Q: The target is a bacterial polymerase nucleotidyl transferase domain-containing protein, possibly just one domain of it: MVERIKLTELLKEFRTGLETVYGSQLKGLYLFGSYARGEQDEESDVDMLVVVNDFESYYAEIHRTGQLMSDLSLKYSVTLCEVFIKEADWRHGDTPFLMNVRSEAIAA

The starting binder is a nanobody: EVQLVESGGGLVQPGRSLTLSCAASGFTLSGLVAGWYRQAPGKQRELVAAILFTRIFYADSVKGRFTISRDNAKNSIYLQMNSLRPEDTALYYCAAEDLEDGGFYWGQGTQVTVSS

Folding the sequences together gives this model.
């Protein structure tokens, strides 16, 4: 479990790192899951929704951010997890998983 | 034809177990967000559990009691529900969602009723 102050620092660094990778294609960053609900425990992941303009291959986005994810997870001693979503789907989609994420997401 | 078909629901006493199954046909579940959602009367549909590659997500209310799993060879997901409580009573839906194209599918649901 990461302390509130360290979570804020982690999210700030993550946002900065994503801005380096995506530039203007980064359209949003949201915390969801147990950390967004305040229900985290020692085994909880830090779950982040990464909204990008568009992509064709989900695996390519995982690869593009792999070093950033690894570096921050190690630095803060947490499992940092990301889910990518296209901006259009985030703005207008009413899909099963996104319905859940929308209900708890906090802008990071 | 694209389908998700749930099975395994029923009436059980509190403290007992059930296993739900969901089989996909017409498309492949691997690579999608596949999961279980439930809707109790008068409530909104909520996530119970989902799997995306190796990542598993659970509602806090079911952690430690429910386990989602995927069998790629059978193109199916399962929900093992242990230590069932009356508040687990709901219609349970299987769903699958493709984050690359935004497509998604719902099953028709299977009823789980936990009552003495």
């Amino acid at each position: 479990m990461v302390e509130r102050i360290k979570l804020t620092e982690l999210l700030k660094e993550f946002r900065t790192g994503l801005e380096t990778v995506y530039g203007s294609q980064l359209k949003g960053l949201y915390l969801f899951g147990s950390y967004a609900r305040g229900e985290q425990d020692e085994e909880s992941d830090v779950d982040m929704l990464v909204v990008v303009n568009d992509f064709e291959s989900y695996y390519a986005e995982i690869h593009r951010t792999g070093q950033l994810m690894s570096d921050l997870s190690l630095k803060y001693s947490v499992t940092l997890c990301e889910v990518f979503i296209k901006e259009a789907d985030w703005r207008h989609g009413d899909t099963p998983f996104l319905m859940n994420v929308r209900s708890e997401a906090i802008a990071a | 034809e694209v389908q998700l078909v749930e099975s395994g629901g029923g009436l059980v006493q509190p403290g007992r177990s059930l296993t739900l199954s969901c089989a996909a046909s017409g498309f492949t579940l691997s690579g999608l967000v596949a999961g279980w959602y439930r809707q109790a009367p008068g409530k909104q549909r909520e996530l119970v559990a989902a799997i995306l590659f190796t990542r598993i997500f659970y509602a806090d209310s079911v952690k430690g009691r429910f386990t989602i799993s995927r069998d790629n060879a059978k193109n199916s997901i399962y929900l093992q529900m242990n230590s069932l409580r009356p508040e687990d009573t709901a219609l349970y839906y299987c769903a699958a969602e493709d984050l690359e194209d935004g497509g998604f599918y719902w099953g028709q649901g299977t009823q789980v009723t936990v009552s003495s």

With each chain numbered sequentially, rather than by an antibody scheme, how does the binder sit?

A: All structures and binding effects here are computed predictions, not experimental findings. The binder's Val33, Tyr37, Ala50, Ala95, Glu97, Phe104 and Trp106 gather around target Thr95, Pro96 and Phe97. In CDR2, Phe57 lies against target Phe32 and Phe97, while Arg55 forms salt bridges with target Asp45 and Asp47. Target Tyr58 meets binder Leu52, Phe53, Leu99 and Glu100. This design is the initial baseline, meaning the best so far, on which each step builds.

Q: What does Phe53Met/Asp101Glu do to the binder?

A: It gives a predicted loss, so the baseline stays. In CDR2, Met53 keeps the contact with target Tyr58 and adds Tyr59 and Ile62. In CDR3, Glu101 gives up the aspartate's faint contact with target Lys86. These contacts do not readily explain the loss.

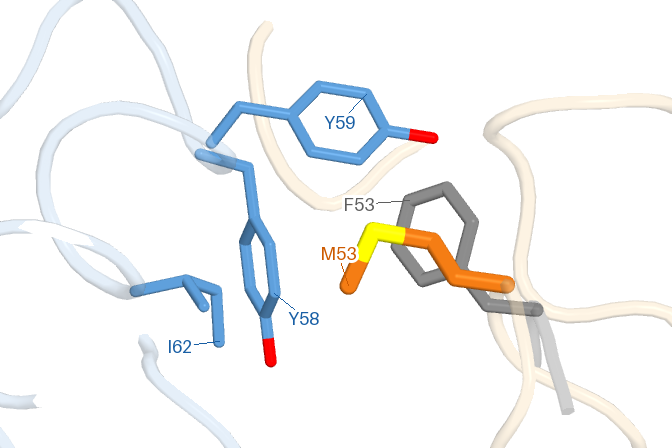
Phe53Met beside target Tyr58, Tyr59 and Ile62, with the old side chain gray, the new one orange and target residues blue. Throughout, dashed lines are the polar contacts of just the one model drawn; the description keeps to bonds found in a majority of the models.

Q: What about Glu97Lys/Leu99Asp in CDR3?

A: The predicted loss is large, and the binder cannot be placed reliably. Glu97 hydrogen-bonds to target Thr95 and the backbone of Phe97, and lysine cannot replace it as an acceptor. Leu99 rests against target Tyr58, where a charge is probably unwelcome. Either edit could be responsible.

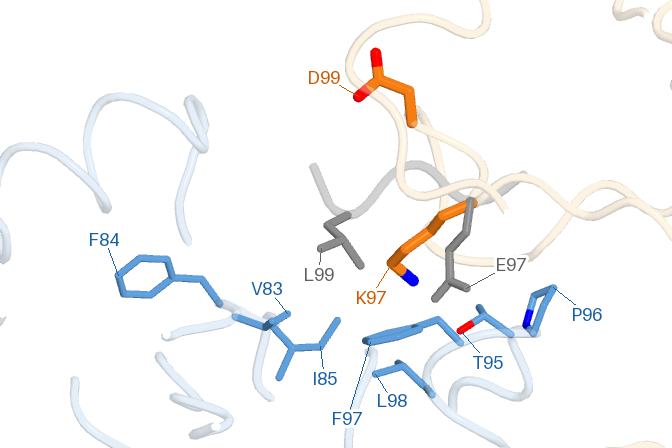
Glu97Lys/Leu99Asp overlaid on the baseline's pose, with target Val83, Ile85, Thr95 and Phe97.

Q: And Asp101Glu/Phe104Ile?

A: That is also a large predicted loss, with no dependable binding arrangement. Binder Asp101 only grazes target Lys86, whereas Phe104 covers target Thr95 and Pro96. Aromatic rings sit well against proline, so removing the ring is a plausible cause.

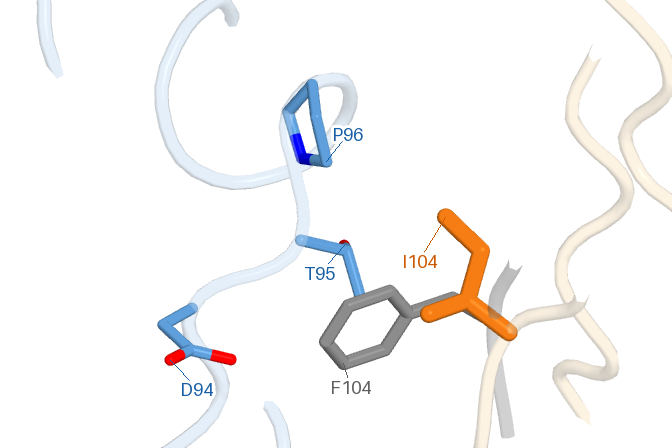
Phe104Ile near target Asp94, Thr95 and Pro96.

Q: How does Phe53Leu/Arg55Lys fare in CDR2?

A: It brings a predicted gain and becomes the baseline. Leu53 retains contact with target Tyr58 and adds Tyr59. Lys55, like the arginine, touches target Cys81 and pairs with Asp45 and Asp47. Hydrophobic character and positive charge both survive in smaller side chains that may fit better, though neither edit can be credited alone.

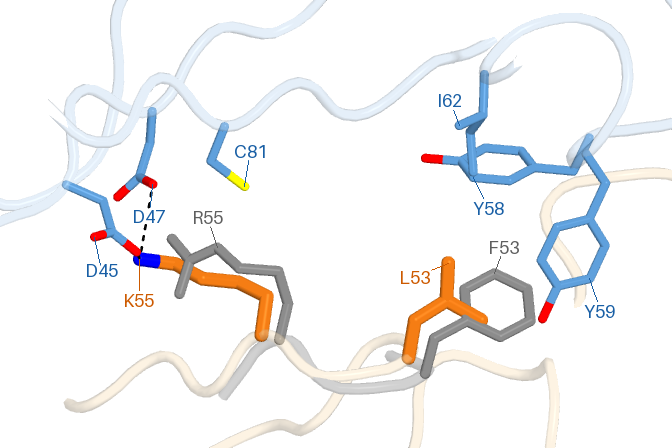
Phe53Leu/Arg55Lys with target Asp45, Asp47, Tyr58, Tyr59 and Cys81.

Q: What comes of Glu100Leu/Gly102Glu in CDR3?

A: A large predicted loss follows, leaving the binder's position uncertain. Glu100 lies along target Ser57 and Tyr58 and hydrogen-bonds to the latter's backbone, which a leucine side chain cannot do. Gly102 skims target Asp89 and Thr95, so glutamate there might bring repulsion or strain the loop.

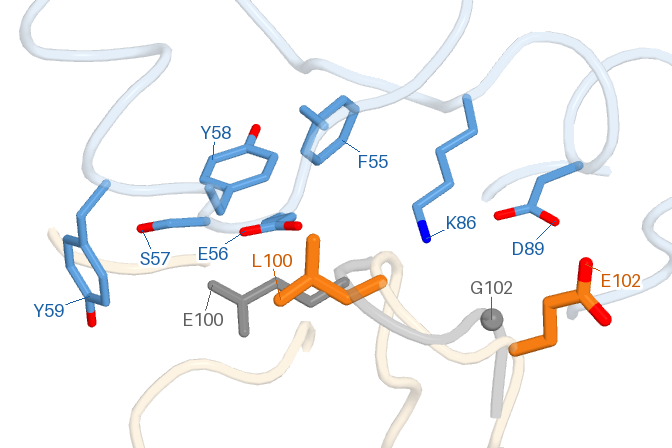
Glu100Leu/Gly102Glu beside target Ser57, Tyr58, Lys86 and Asp89.

Q: What if the step is Ala50Tyr/Ala95Val?

A: The result is a large predicted loss, without a trustworthy pose. Ala50 in CDR2 sits against target Phe97, and Ala95 in CDR3 against target Pro96. Their small methyl groups probably leave room for those rings, which bulkier side chains would crowd.

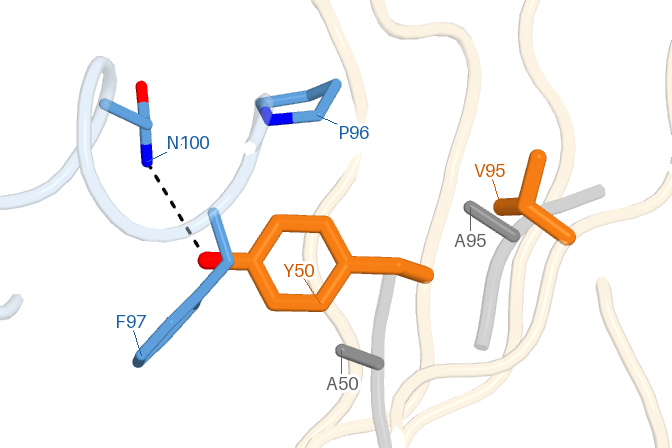
Ala50Tyr/Ala95Val with target Pro96, Phe97 and Asn100.

Q: How about Val33Met/Phe104Ile?

A: It produces a large predicted loss. Met33 in CDR1 still meets target Phe97, but Ile104 keeps only target Thr95 and lets go of Pro96. Binder Ala50 and Ala95 also lose their contacts with target Phe97 and Pro96, respectively, suggesting that this whole patch sits less snugly.

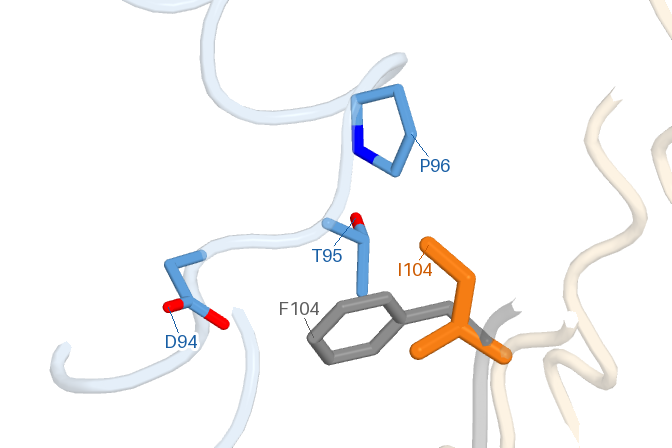
Phe104Ile alongside target Asp94, Thr95 and Pro96.

Q: What happens with Ala95Leu/Leu99Met?

A: Again the predicted loss is large, and no reliable complex emerges. Leucine may be too big for the place where Ala95 meets target Pro96. Methionine could also disturb the contact Leu99 makes with target Tyr58, although it stays hydrophobic.

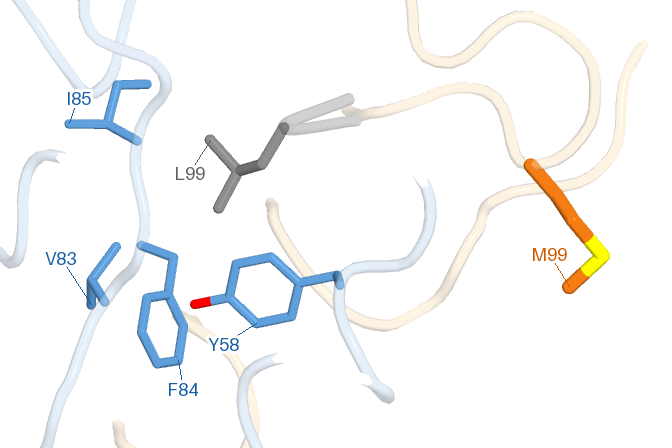
Leu99Met overlaid on the baseline's pose, with target Tyr58, Val83, Phe84 and Ile85.

Q: And Glu97Asp/Phe104Tyr?

A: This step yields a predicted gain, and both edits join the baseline. Asp97 preserves the hydrogen bonds to target Thr95 and the Phe97 backbone, and adds a contact with Pro96 that the preceding baseline's glutamate lacks. Tyr104 keeps a ring against target Thr95 and Pro96. The shorter acid may allow a closer fit, but its effect cannot be separated from the tyrosine's.

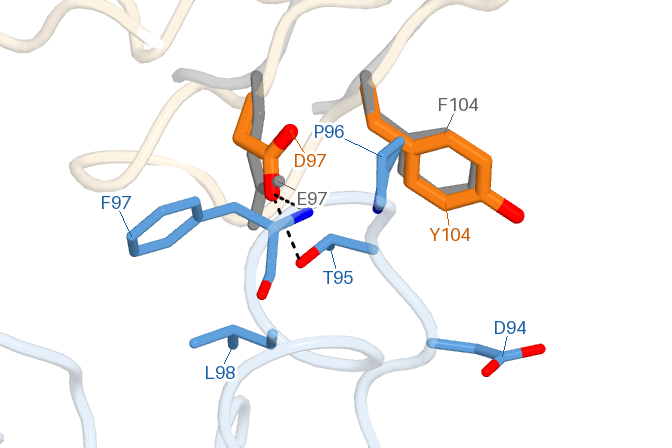
Glu97Asp/Phe104Tyr around target Thr95, Pro96 and Phe97.

Q: What does Phe57Tyr/Glu100Val do?

A: It leads to a large predicted loss. Binder Phe57 touches target Phe32, Asp47, Cys81 and Phe97, while tyrosine retains only the phenylalanines. Val100 keeps its backbone hydrogen bond to target Lys86 but loses target Ser57 and Tyr58, including the hydrogen bond there. Both changes could contribute.

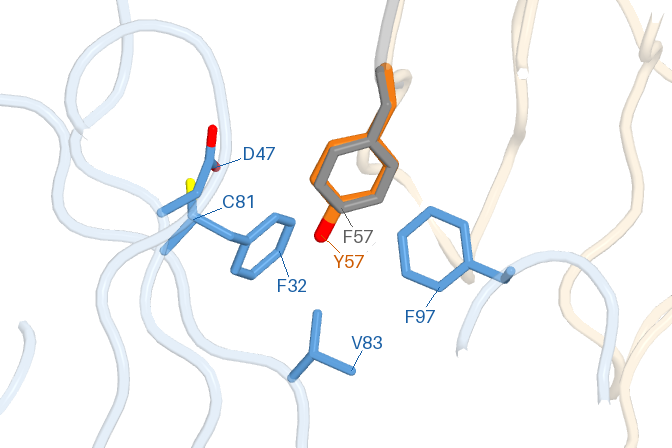
Phe57Tyr among target Phe32, Asp47, Cys81, Val83 and Phe97.

Q: What about Phe57Tyr/Gly102Asn?

A: This pairing also shows a large predicted loss, with the pose unresolved. The added hydroxyl may suit Phe57's largely hydrophobic surroundings poorly. Alternatively, the binder loop may need glycine's flexibility where it passes target Asp89 and Thr95.

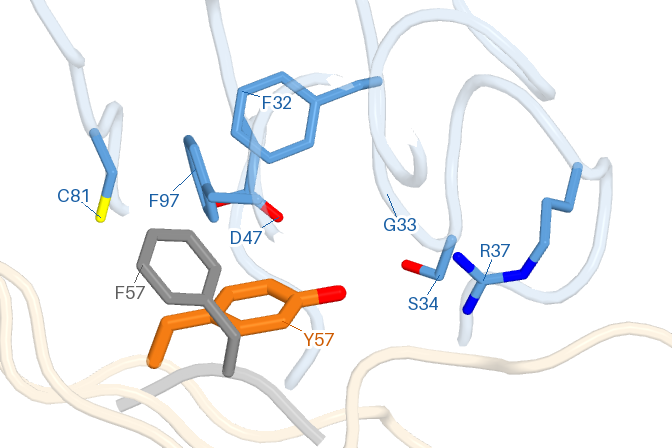
Phe57Tyr near target Phe32, Ser34, Asp47, Cys81 and Phe97.

Q: And Phe57Arg/Gly102Ala?

A: Another large predicted loss results, with no convincing placement. Arginine puts a charge where the binder's ring meets target Phe32 and Phe97, which probably costs hydrophobic packing. Even alanine could also restrict the loop at binder position 102.

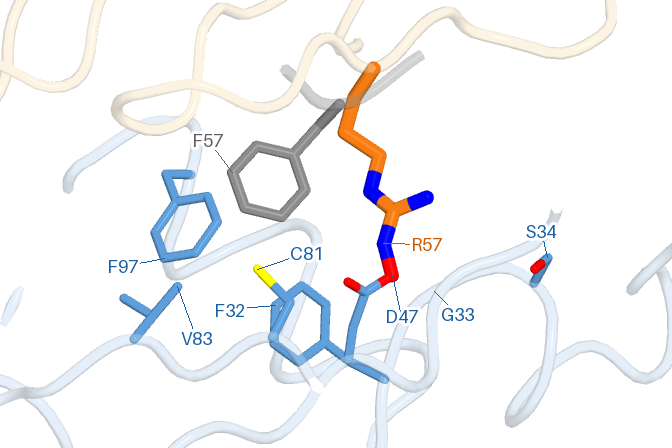
Phe57Arg with target Phe32, Asp47, Cys81, Val83 and Phe97.

Q: How does Leu53Ile/Phe57Ile compare with the baseline?

A: It comes out as a predicted loss. Ile53 meets target Tyr58 and Tyr59 just as leucine does, but Ile57 retains only a glancing contact with target Phe97. Binder Ala50 loses that same residue, while Leu52 shifts onto it from target Val83. Isoleucine seems unable to fill the ring's space.

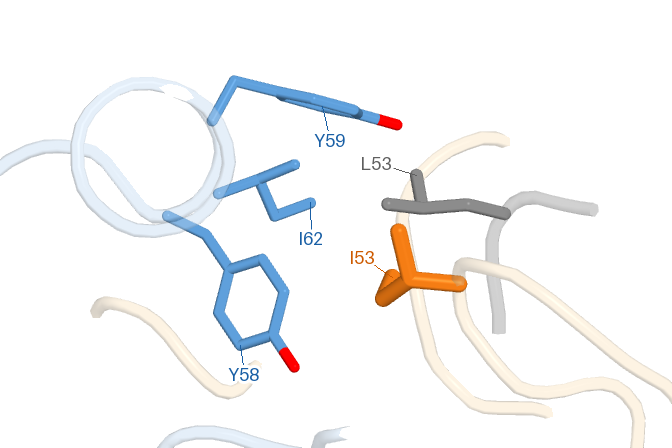
Leu53Ile beside target Tyr58, Tyr59 and Ile62.

Q: What is the outcome of Ala95Phe/Leu99Tyr?

A: It is a large predicted loss, and the binding geometry is uncertain. Rings replace Ala95 against target Pro96 and Leu99 against target Tyr58. Crowding would fit the losses seen with valine and leucine at binder position 95, although each comes with another edit.

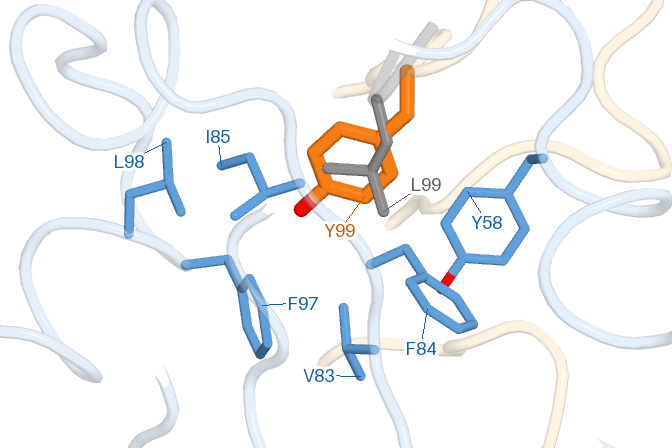
Leu99Tyr near target Tyr58, Val83, Ile85 and Phe97.

Q: What about Tyr58Arg/Asp101Thr, which changes the binder's own Tyr58 in CDR2?

A: A predicted gain makes this the new baseline. Arg58, like the tyrosine, only brushes target Arg37. Thr101 stays lightly in touch with target Asp89 and also reaches Lys86, while framework Trp106 gains contact with target Met99. Removing a negative charge near target Asp89 may help, but such faint contacts leave the cause unclear.

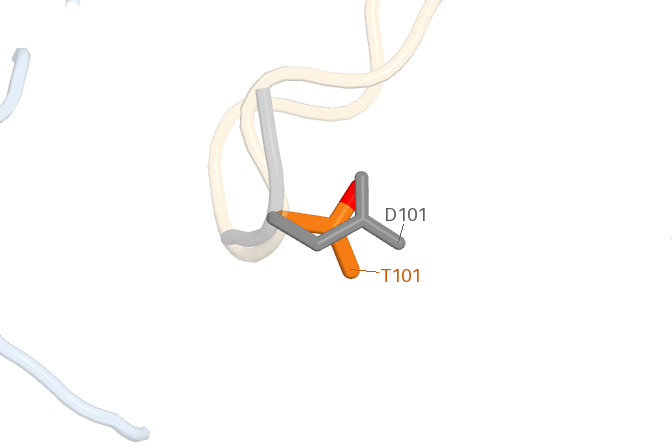
Asp101Thr, with no target residue close enough to be drawn.

Q: How does Leu99Ile/Thr101Ile turn out?

A: The step carries a large predicted loss. Ile99 keeps target Tyr58 and adds Phe55 and Ile85, while Ile101 has no lasting contact. Meanwhile, binder Ala50 loses target Phe97, and binder Trp106 loses target Met99. The extra local packing may come at the expense of the fit elsewhere.

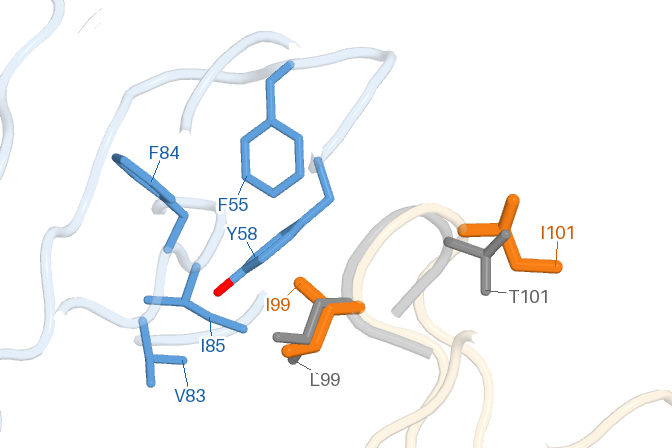
Leu99Ile/Thr101Ile with target Phe55, Tyr58, Val83 and Ile85.

Q: And Ala96Arg/Glu100Trp in CDR3?

A: Here too the predicted loss is large. Arg96 lacks alanine's light contact with target Pro96. Trp100 still meets target Tyr58 and Lys86 but loses Ser57 and the hydrogen bond to Tyr58's backbone, a plausible cost. Binder Tyr104 gains target Asp94, while binder Ala50 and Trp106 part from target Phe97 and Met99.

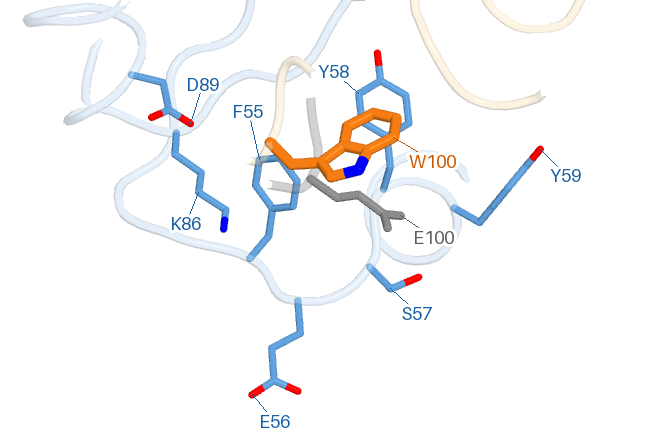
Glu100Trp beside target Ser57, Tyr58, Lys86 and Asp89.

Q: What does Lys55Arg/Arg58Tyr do?

A: Restoring these starting residues gives a predicted loss, so the baseline stands. Arg55 makes the same salt bridges to target Asp45 and Asp47, and binder Tyr58 still just grazes target Arg37. Elsewhere, binder Lys63 loses its salt bridge with target Asp41, and Trp106 loses target Met99, so the effect may be indirect.

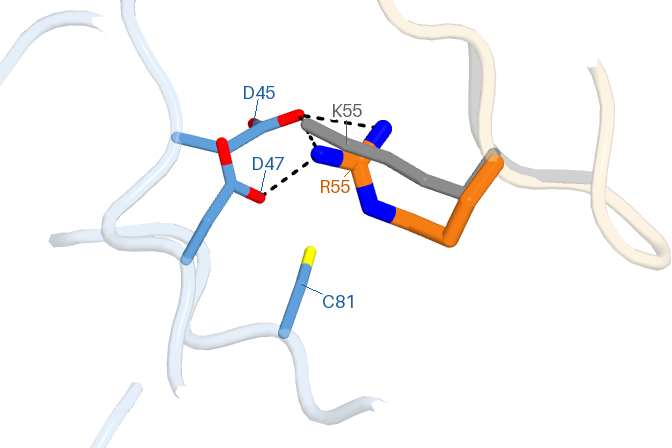
Lys55Arg with target Asp45, Asp47 and Cys81.

Q: Which design is best overall?

A: The one carrying Phe53Leu/Arg55Lys/Tyr58Arg/Glu97Asp/Asp101Thr/Phe104Tyr, with a large predicted gain over the start and a confidently modelled interface: EVQLVESGGGLVQPGRSLTLSCAASGFTLSGLVAGWYRQAPGKQRELVAAILLTKIFRADSVKGRFTISRDNAKNSIYLQMNSLRPEDTALYYCAADDLETGGYYWGQGTQVTVSS

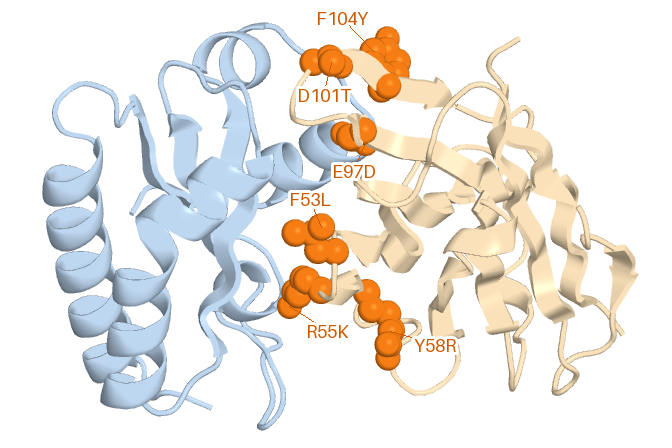
The whole final complex, with the target pale blue, the binder pale orange and side chains that differ from the start as orange spheres.

Q: What does this target want from a binder?

A: The predictions favor a close fit around target Thr95, Pro96 and Phe97. On the binder, that means small Ala50 and Ala95, a hydrogen-bonding acid at 97 and an aromatic ring at 104, with Asp97 and Tyr104 the preferred pair. Val33 and framework Tyr37 and Trp106 complete that patch.

They also favor binder Phe57 against target Phe32 and Phe97, and positive Lys55 facing target Asp45 and Asp47. Around target Tyr58 and Tyr59, they favor binder leucines at 52, 53 and 99, with Glu100 bonding to the target backbone. Binder Arg58 and Thr101 are favored together at the edge.

They disfavor enlarging the binder's Ala50 or Ala95, reversing the charge at 97, removing the ring at 104, or replacing Phe57, Leu99, Glu100 or Gly102. Because every step pairs edits, each single-position preference remains an inference.